The target is a DinB-like domain-containing protein from Planctomycetales, and the sequence studied may represent only one domain of it. The site is a largely helical surface that mixes histidines and aromatic residues with polar side chains. The binder is a helical minibinder of 81 residues. All structures and effects described here come from comparing computed models, and none is measured.

Target sequence: MSIAAQLLESFQLTEMIVKMYLEDLTDKDLLVRPVEKANHIAWQLGHLITGEHHHFSQLAPGSMPELSANFQEKHAKDKASENDPAAFYLKDEYIKRMNSQRTGTLNLLKSLSDEQLMGPSPDALHYFGKTVGSIFSGEALHWAMHAGQWAIIRRKLGKPPLF

Starting binder sequence: SIEEEVEEFLEKFQKLLQDPEVAKAYRKNPYQFMKTLEILLEIIIDKKFPNLSPEQKKALKKVLMEQMGKMVYMAYNYDDF

In silico complex, binder last:
């Protein structure tokens, strides 16, 4: 099995978890915080989408679909405390953008050989992964870390456990 | 000392990242932003540490780029929750 094939399986599992947790949530549910000072799902989705865009744009310039500056600014770190529904997008808009960016990520992954994936990542990305392949696994883990918080939000909303 | 000069540089870099116009530049083109930082860092290392060998300058640049990349991520992208 190639390194790319194994990483694709990790993305498939993480995407399944993400989409299962979001499926029965309303747009309003996206503004619920797991605890008072933690981020709500809408901000977390924009943060994850923006982060994926930034990581793979740095790894391979031109590899990622466009992501507007306005979208990125609305999910910047200093917007994490924002609660106004009008400041965020609807669930379907997040799903659309998440799928768009993931297409860029997976197209890039499929274009890389095992030797390229074992090669060193850019020095500025070593905080996220020291090899090219580990940038991809780090992205899947980053999404899974946030999706884990959504289990808590689902409990607050009275929804049944999914796993 | 080299450690003191590096610490002062990183403190100034941390303050620079707090500037909203710097954040906008990063989001517009993250690749070009990081490439520009790397070029500027090479210039600063040459100017502040002229007596280091080329190998020592390369090693210092690598360590500082790793630290600066982490600082950019923490400033603009990182959140535990």

At the outset, the binder's second and third helices lie against target H54, Q58, Q72 and A76. Its fourth helix runs past target D123, H126 and Y127 toward H47 and K77, and its tail reaches N39 and W43. Each design is compared with the parent sequence, the best found up to that point.

With K70Y installed, the binder is predicted to be superior. Position 70, in the fourth helix, packs against target Y127 before and after, but a ring plausibly offers that tyrosine a broader, firmer surface than a flexible lysine does. Binder R27 also gains a backbone hydrogen bond with target Q72. The swap is kept.

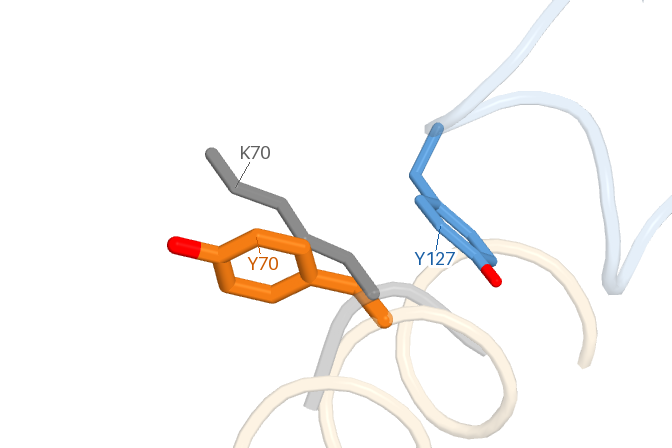
Binder K70Y beside target Y127, with the old side chain in gray, the new one in orange and target residues in blue. Here and below, any dashes link polar atoms that lie close in one sampled model; some don't hold up in repeat predictions, and the text doesn't count them.

With R27F, K62Q and A75E together, the modelled hold on the target loosens. F27, in the second helix, spreads across target Q72, E73 and A76 but lacks the arginine's hydrogen bond. In the fourth helix, Q62 still touches target D123 without the lysine's salt bridge, and position 75 only grazes target K77 either way. Binder Y31 and M34 also lose their packing on target Q58. The missing charge pair is a plausible cost, though no swap is isolated, and the parent sequence stands.

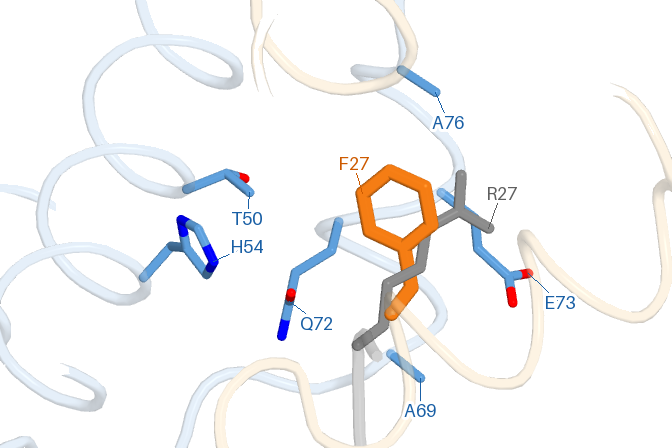
Binder R27F with target T50, H54, A69, Q72, E73 and A76.

The predicted affinity of the N77Q variant comes out even with the parent sequence. Near the end of the fourth helix, the longer amide preserves the hydrogen bonds to target H47 and H54 and adds packing on H54, while binder R27 loses its bond to target Q72. The chemistry changes little, and the swap is not adopted.

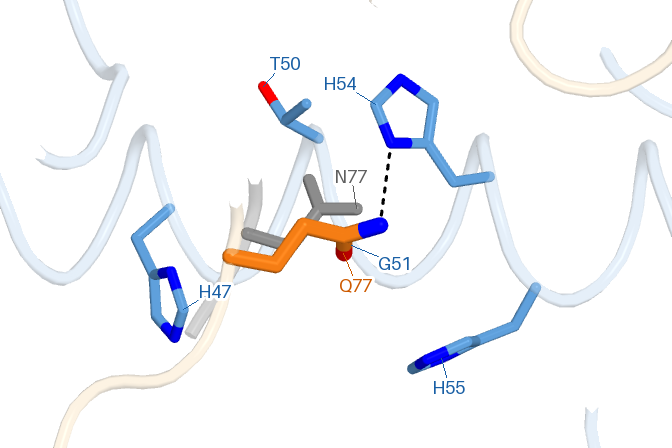
Binder N77Q with target H47, T50, G51, H54 and H55.

N77F probably leaves the binder holding the target more tightly, according to the model. The backbone bond with target H47 survives, and the hydrogen bond to H54 gives way to packing on T50, G51 and H54. Because glycine has no side chain, G51 likely leaves a hollow that a flat ring fills better than either amide. F77 is carried forward, although binder Y26 loses its bond to target Q58.

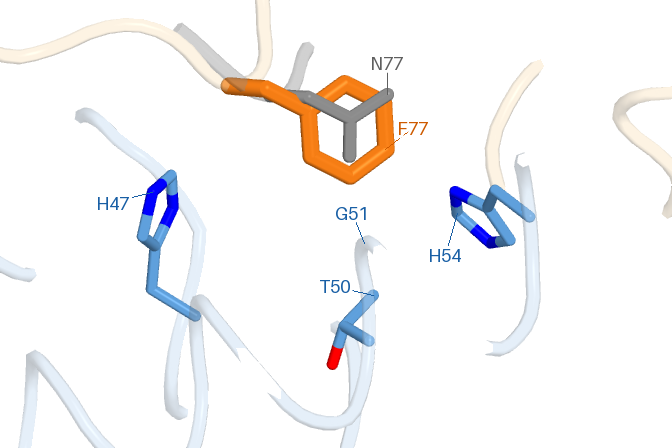
Binder N77F with target H47, T50, G51 and H54.

The pair P30S and M74E is predicted to bind more tightly than the parent sequence. In the third helix, serine retains the proline's packing on target H54 and adds a hydrogen bond to it, while binder Y26 recovers its bond to target Q58. Position 74 makes a backbone bond with target K77 as before, and its new negative charge may suit that lysine. The credit cannot be divided, and both swaps are kept.

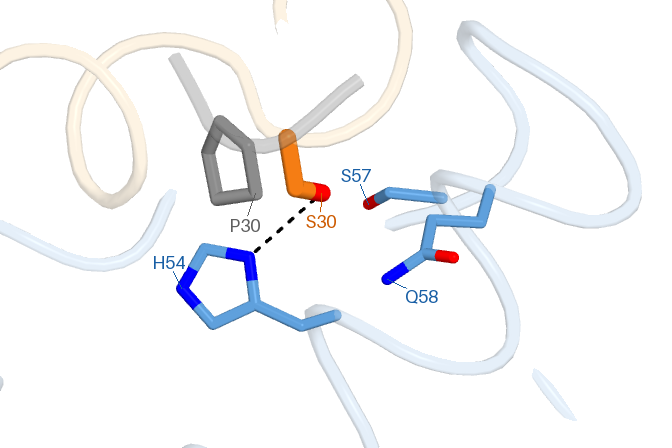
Binder P30S with target H54, S57 and Q58.

Binding is next modelled for S30V, which hurts it severely. The binder shifts its pose, leaving V30 against target Y127 instead of H54. Binder Y26 loses target H54 and Q58, and R27 moves from target Q72 to K77. Valine cannot make the serine's hydrogen bond, and its branched shape may fit this spot less well than either serine or proline. S30 stays.

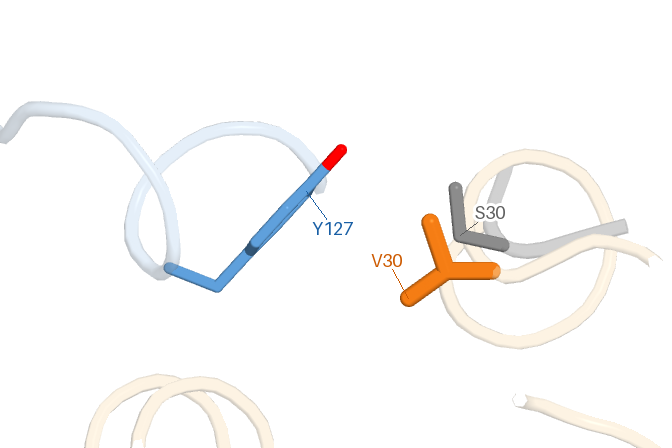
Binder S30V near target Y127, with the old binder laid onto the new pose.

With R27F installed alone, the model yields a superior binder. The arginine in this parent sequence packs only on target Q72, whereas the ring reaches T50 and H54 as well, apparently enough to outweigh binder D79 losing target N39 and W43. The earlier decline therefore probably arose from the accompanying swaps or the different background. F27 is retained.

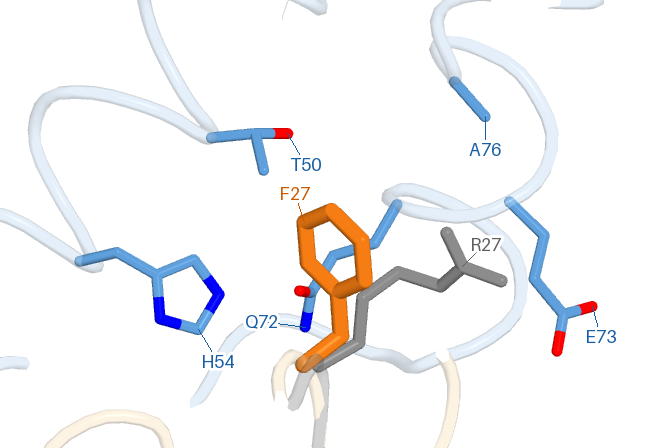
Binder R27F with target T50, H54, Q72, E73 and A76.

With V63E, Y73H and Y78G, the predicted hold tightens. Position 63 has no steady target contact, and H73 packs on target Y127 as the tyrosine did. In the tail, G78 gives up the tyrosine's packing on target N39, W43 and K77. Meanwhile binder D79 forms a backbone bond with target N39, and D80 gains hydrogen bonds with H47 and Q149. Glycine may free the tail to settle, though this is not tested separately. All three swaps enter the parent sequence.

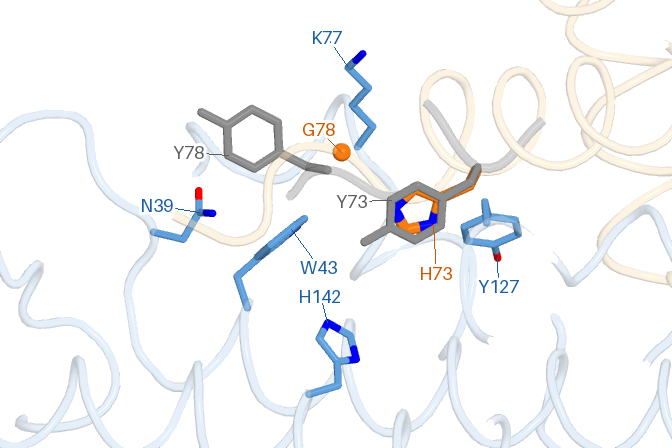
Binder Y78G and Y73H with target N39, W43, K77, Y127 and H142.

The predicted affinity of the variant carrying M34R and D80L falls far behind, and the model cannot place this binder reliably. In the parent sequence, D80 hydrogen-bonds to target H47, H142 and H146, a histidine cluster well suited to a carboxylate. Leucine cannot supply those side-chain bonds. However, arginine also brings charge and bulk to the third helix, where M34 merely brushes target Q58 and A124, so either swap could contribute. Both are discarded.

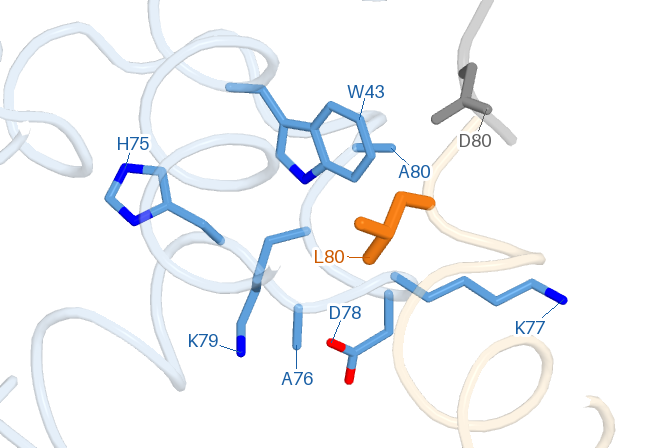
Binder D80L laid onto the earlier design's pose, with target W43 and H75 through A80.

F27W probably leaves the binder holding the target just as tightly in the model. The larger ring keeps target T50 and Q72 and trades H54 for E73 and A76, while binder S30 loses its packing on target H54 and Q58. The extra bulk seems to redistribute contact without improving it, so F27 remains.

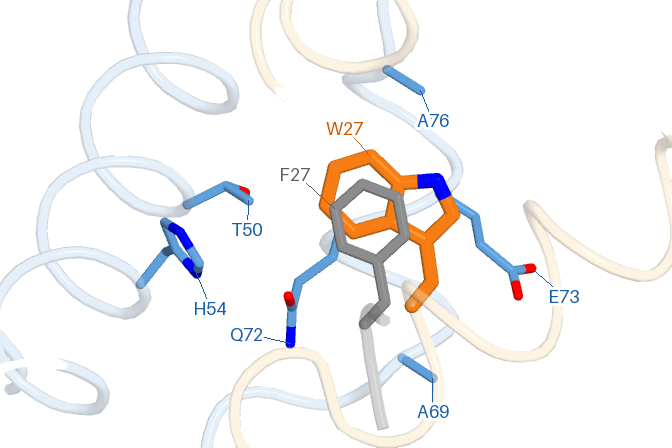
Binder F27W with target T50, H54, A69, Q72, E73 and A76.

The pair A75Y and D80H is predicted to bind far more loosely, with no dependable pose. Histidine can form hydrogen bonds, but it lacks the aspartate's charge and compact shape. Tyrosine may also crowd a position where alanine only skims target K77. Two large losses now share the removal of D80, which implicates that residue without isolating it. Neither swap is kept.

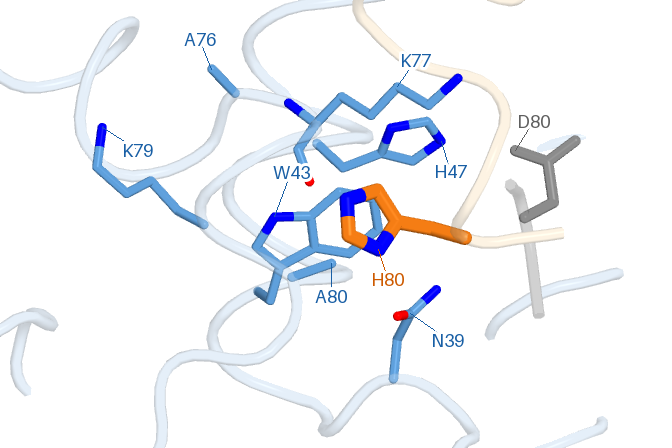
Binder D80H laid onto the earlier design's pose, with target N39, W43, H47, A76, K77, K79 and A80.

Binding is computed for A23Q with N51Y, and the combination helps. Q23, in the second helix, just reaches target A76, and loop position 51 has no steady target contact before or after. Binder F27 leaves target T50, gaining packing on E73 and A76 and a backbone bond with Q72. The swapped residues' own contacts do not explain the gain, which may be indirect. Both are carried forward.

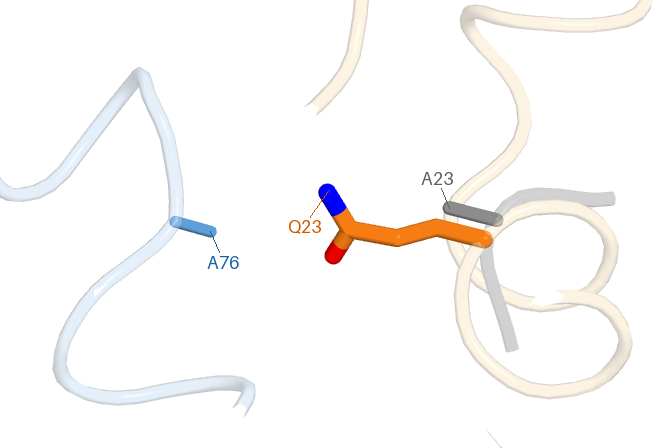
Binder A23Q beside target A76.

With F27Y and Y70F installed, the binder is predicted to be equivalent. Y27 keeps target Q72 and E73 but loses H54 and A76, while F70 packs on target Y127 as the tyrosine did. This suggests that the ring at position 70 matters more than its hydroxyl. The parent sequence is unchanged.

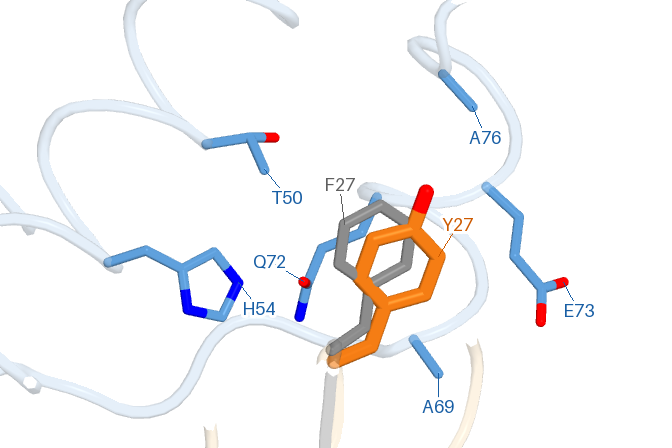
Binder F27Y with target T50, H54, A69, Q72, E73 and A76.

With Q23L, K62A and Y76T, the modelled hold loosens sharply. L23 loses a faint contact with target A76, and T76, in the fourth helix, preserves the backbone-to-backbone bond with target K77. Alanine at 62 forfeits the salt bridge to target D123 and a hydrogen bond to H126, and binder E66 loses its packing on D123 and its bond to H126. The lysine may be what lets E66 sit near another acid, although the other swaps could share the blame. None is adopted.

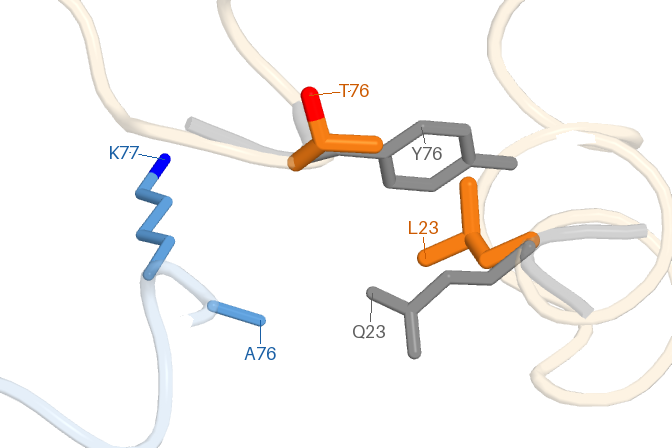
Binder Y76T and Q23L with target A76 and K77.

The predicted affinity of F27Y alone comes out even. The ring again keeps its packing on target Q72 and E73 and the backbone bond with Q72, while leaving H54 and A76. The hydroxyl finds no evident partner, and F27 stays. This result also supports reading the earlier Y70F swap as neutral.

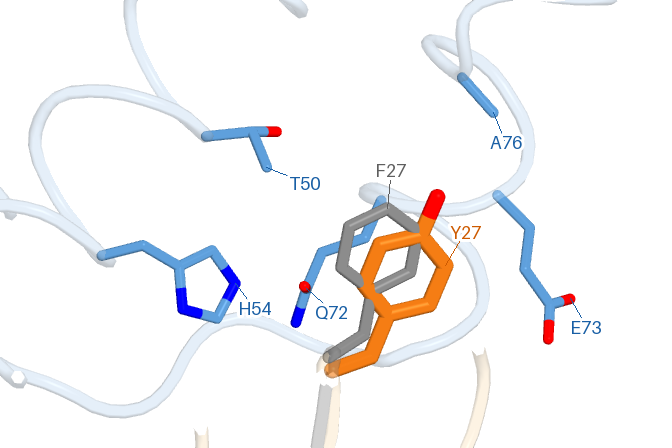
Binder F27Y with target T50, H54, Q72, E73 and A76.

Together, Y26F, F27R and G78Y probably leave the binder holding the target less tightly in the model. F26, in the second helix, still packs on target H54 but lacks the hydroxyl that bonded to Q58. R27 contacts target A69, Q72 and E73 while losing H54 and A76. Y78 barely meets target K77, and binder Y76 loses its backbone bond with that lysine. Two of these swaps reverse changes from earlier gains, but their separate costs are unknown. The parent sequence is retained.

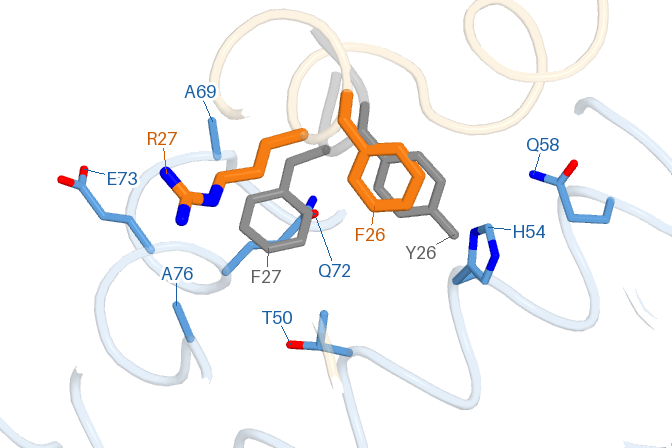
Binder F27R and Y26F with target T50, H54, Q58, A69, Q72, E73 and A76.

The best design overall carries A23Q, R27F, P30S, N51Y, V63E, K70Y, Y73H, M74E, N77F and Y78G. It is predicted to bind far better than the starting design, with a confidently modelled interface.

Final binder sequence: SIEEEVEEFLEKFQKLLQDPEVQKAYFKNSYQFMKTLEILLEIIIDKKFPYLSPEQKKALKKELMEQMGYMVHEAYFGDDF

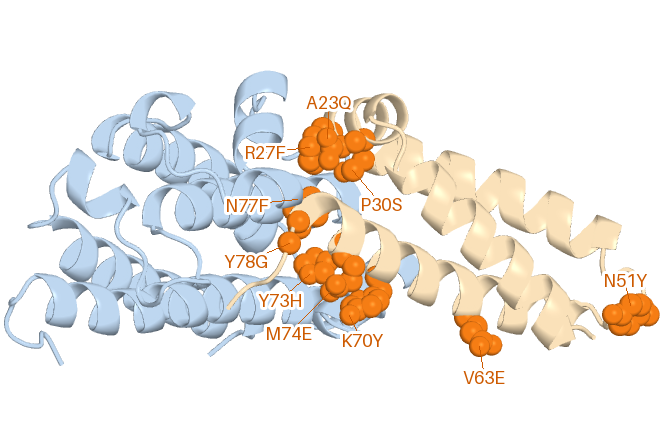
The final complex, with the target in pale blue, the binder in pale orange and side chains that differ from the start as orange spheres.

The predictions favor aromatic rings at three binder positions: 77 against target T50, G51 and H54, 70 against Y127, and 27 along Q72, E73 and A76. Phenylalanine beats the amides tried at 77, while at 27 tyrosine and tryptophan add nothing over it. Around target H54 and Q58, the preferred arrangement is a small hydrogen-bonding serine at binder position 30, flanked by Y26 and Y31.

On evidence from combined swaps, the predictions also favor binder K62 beside target D123 and H126, with E66 nearby, and a tail with glycine at 78 and aspartate at 80 facing target H47, H142 and H146. The changes to avoid are valine at 30 and, less certainly, removing the positive charge at 62 or the carboxylate at 80.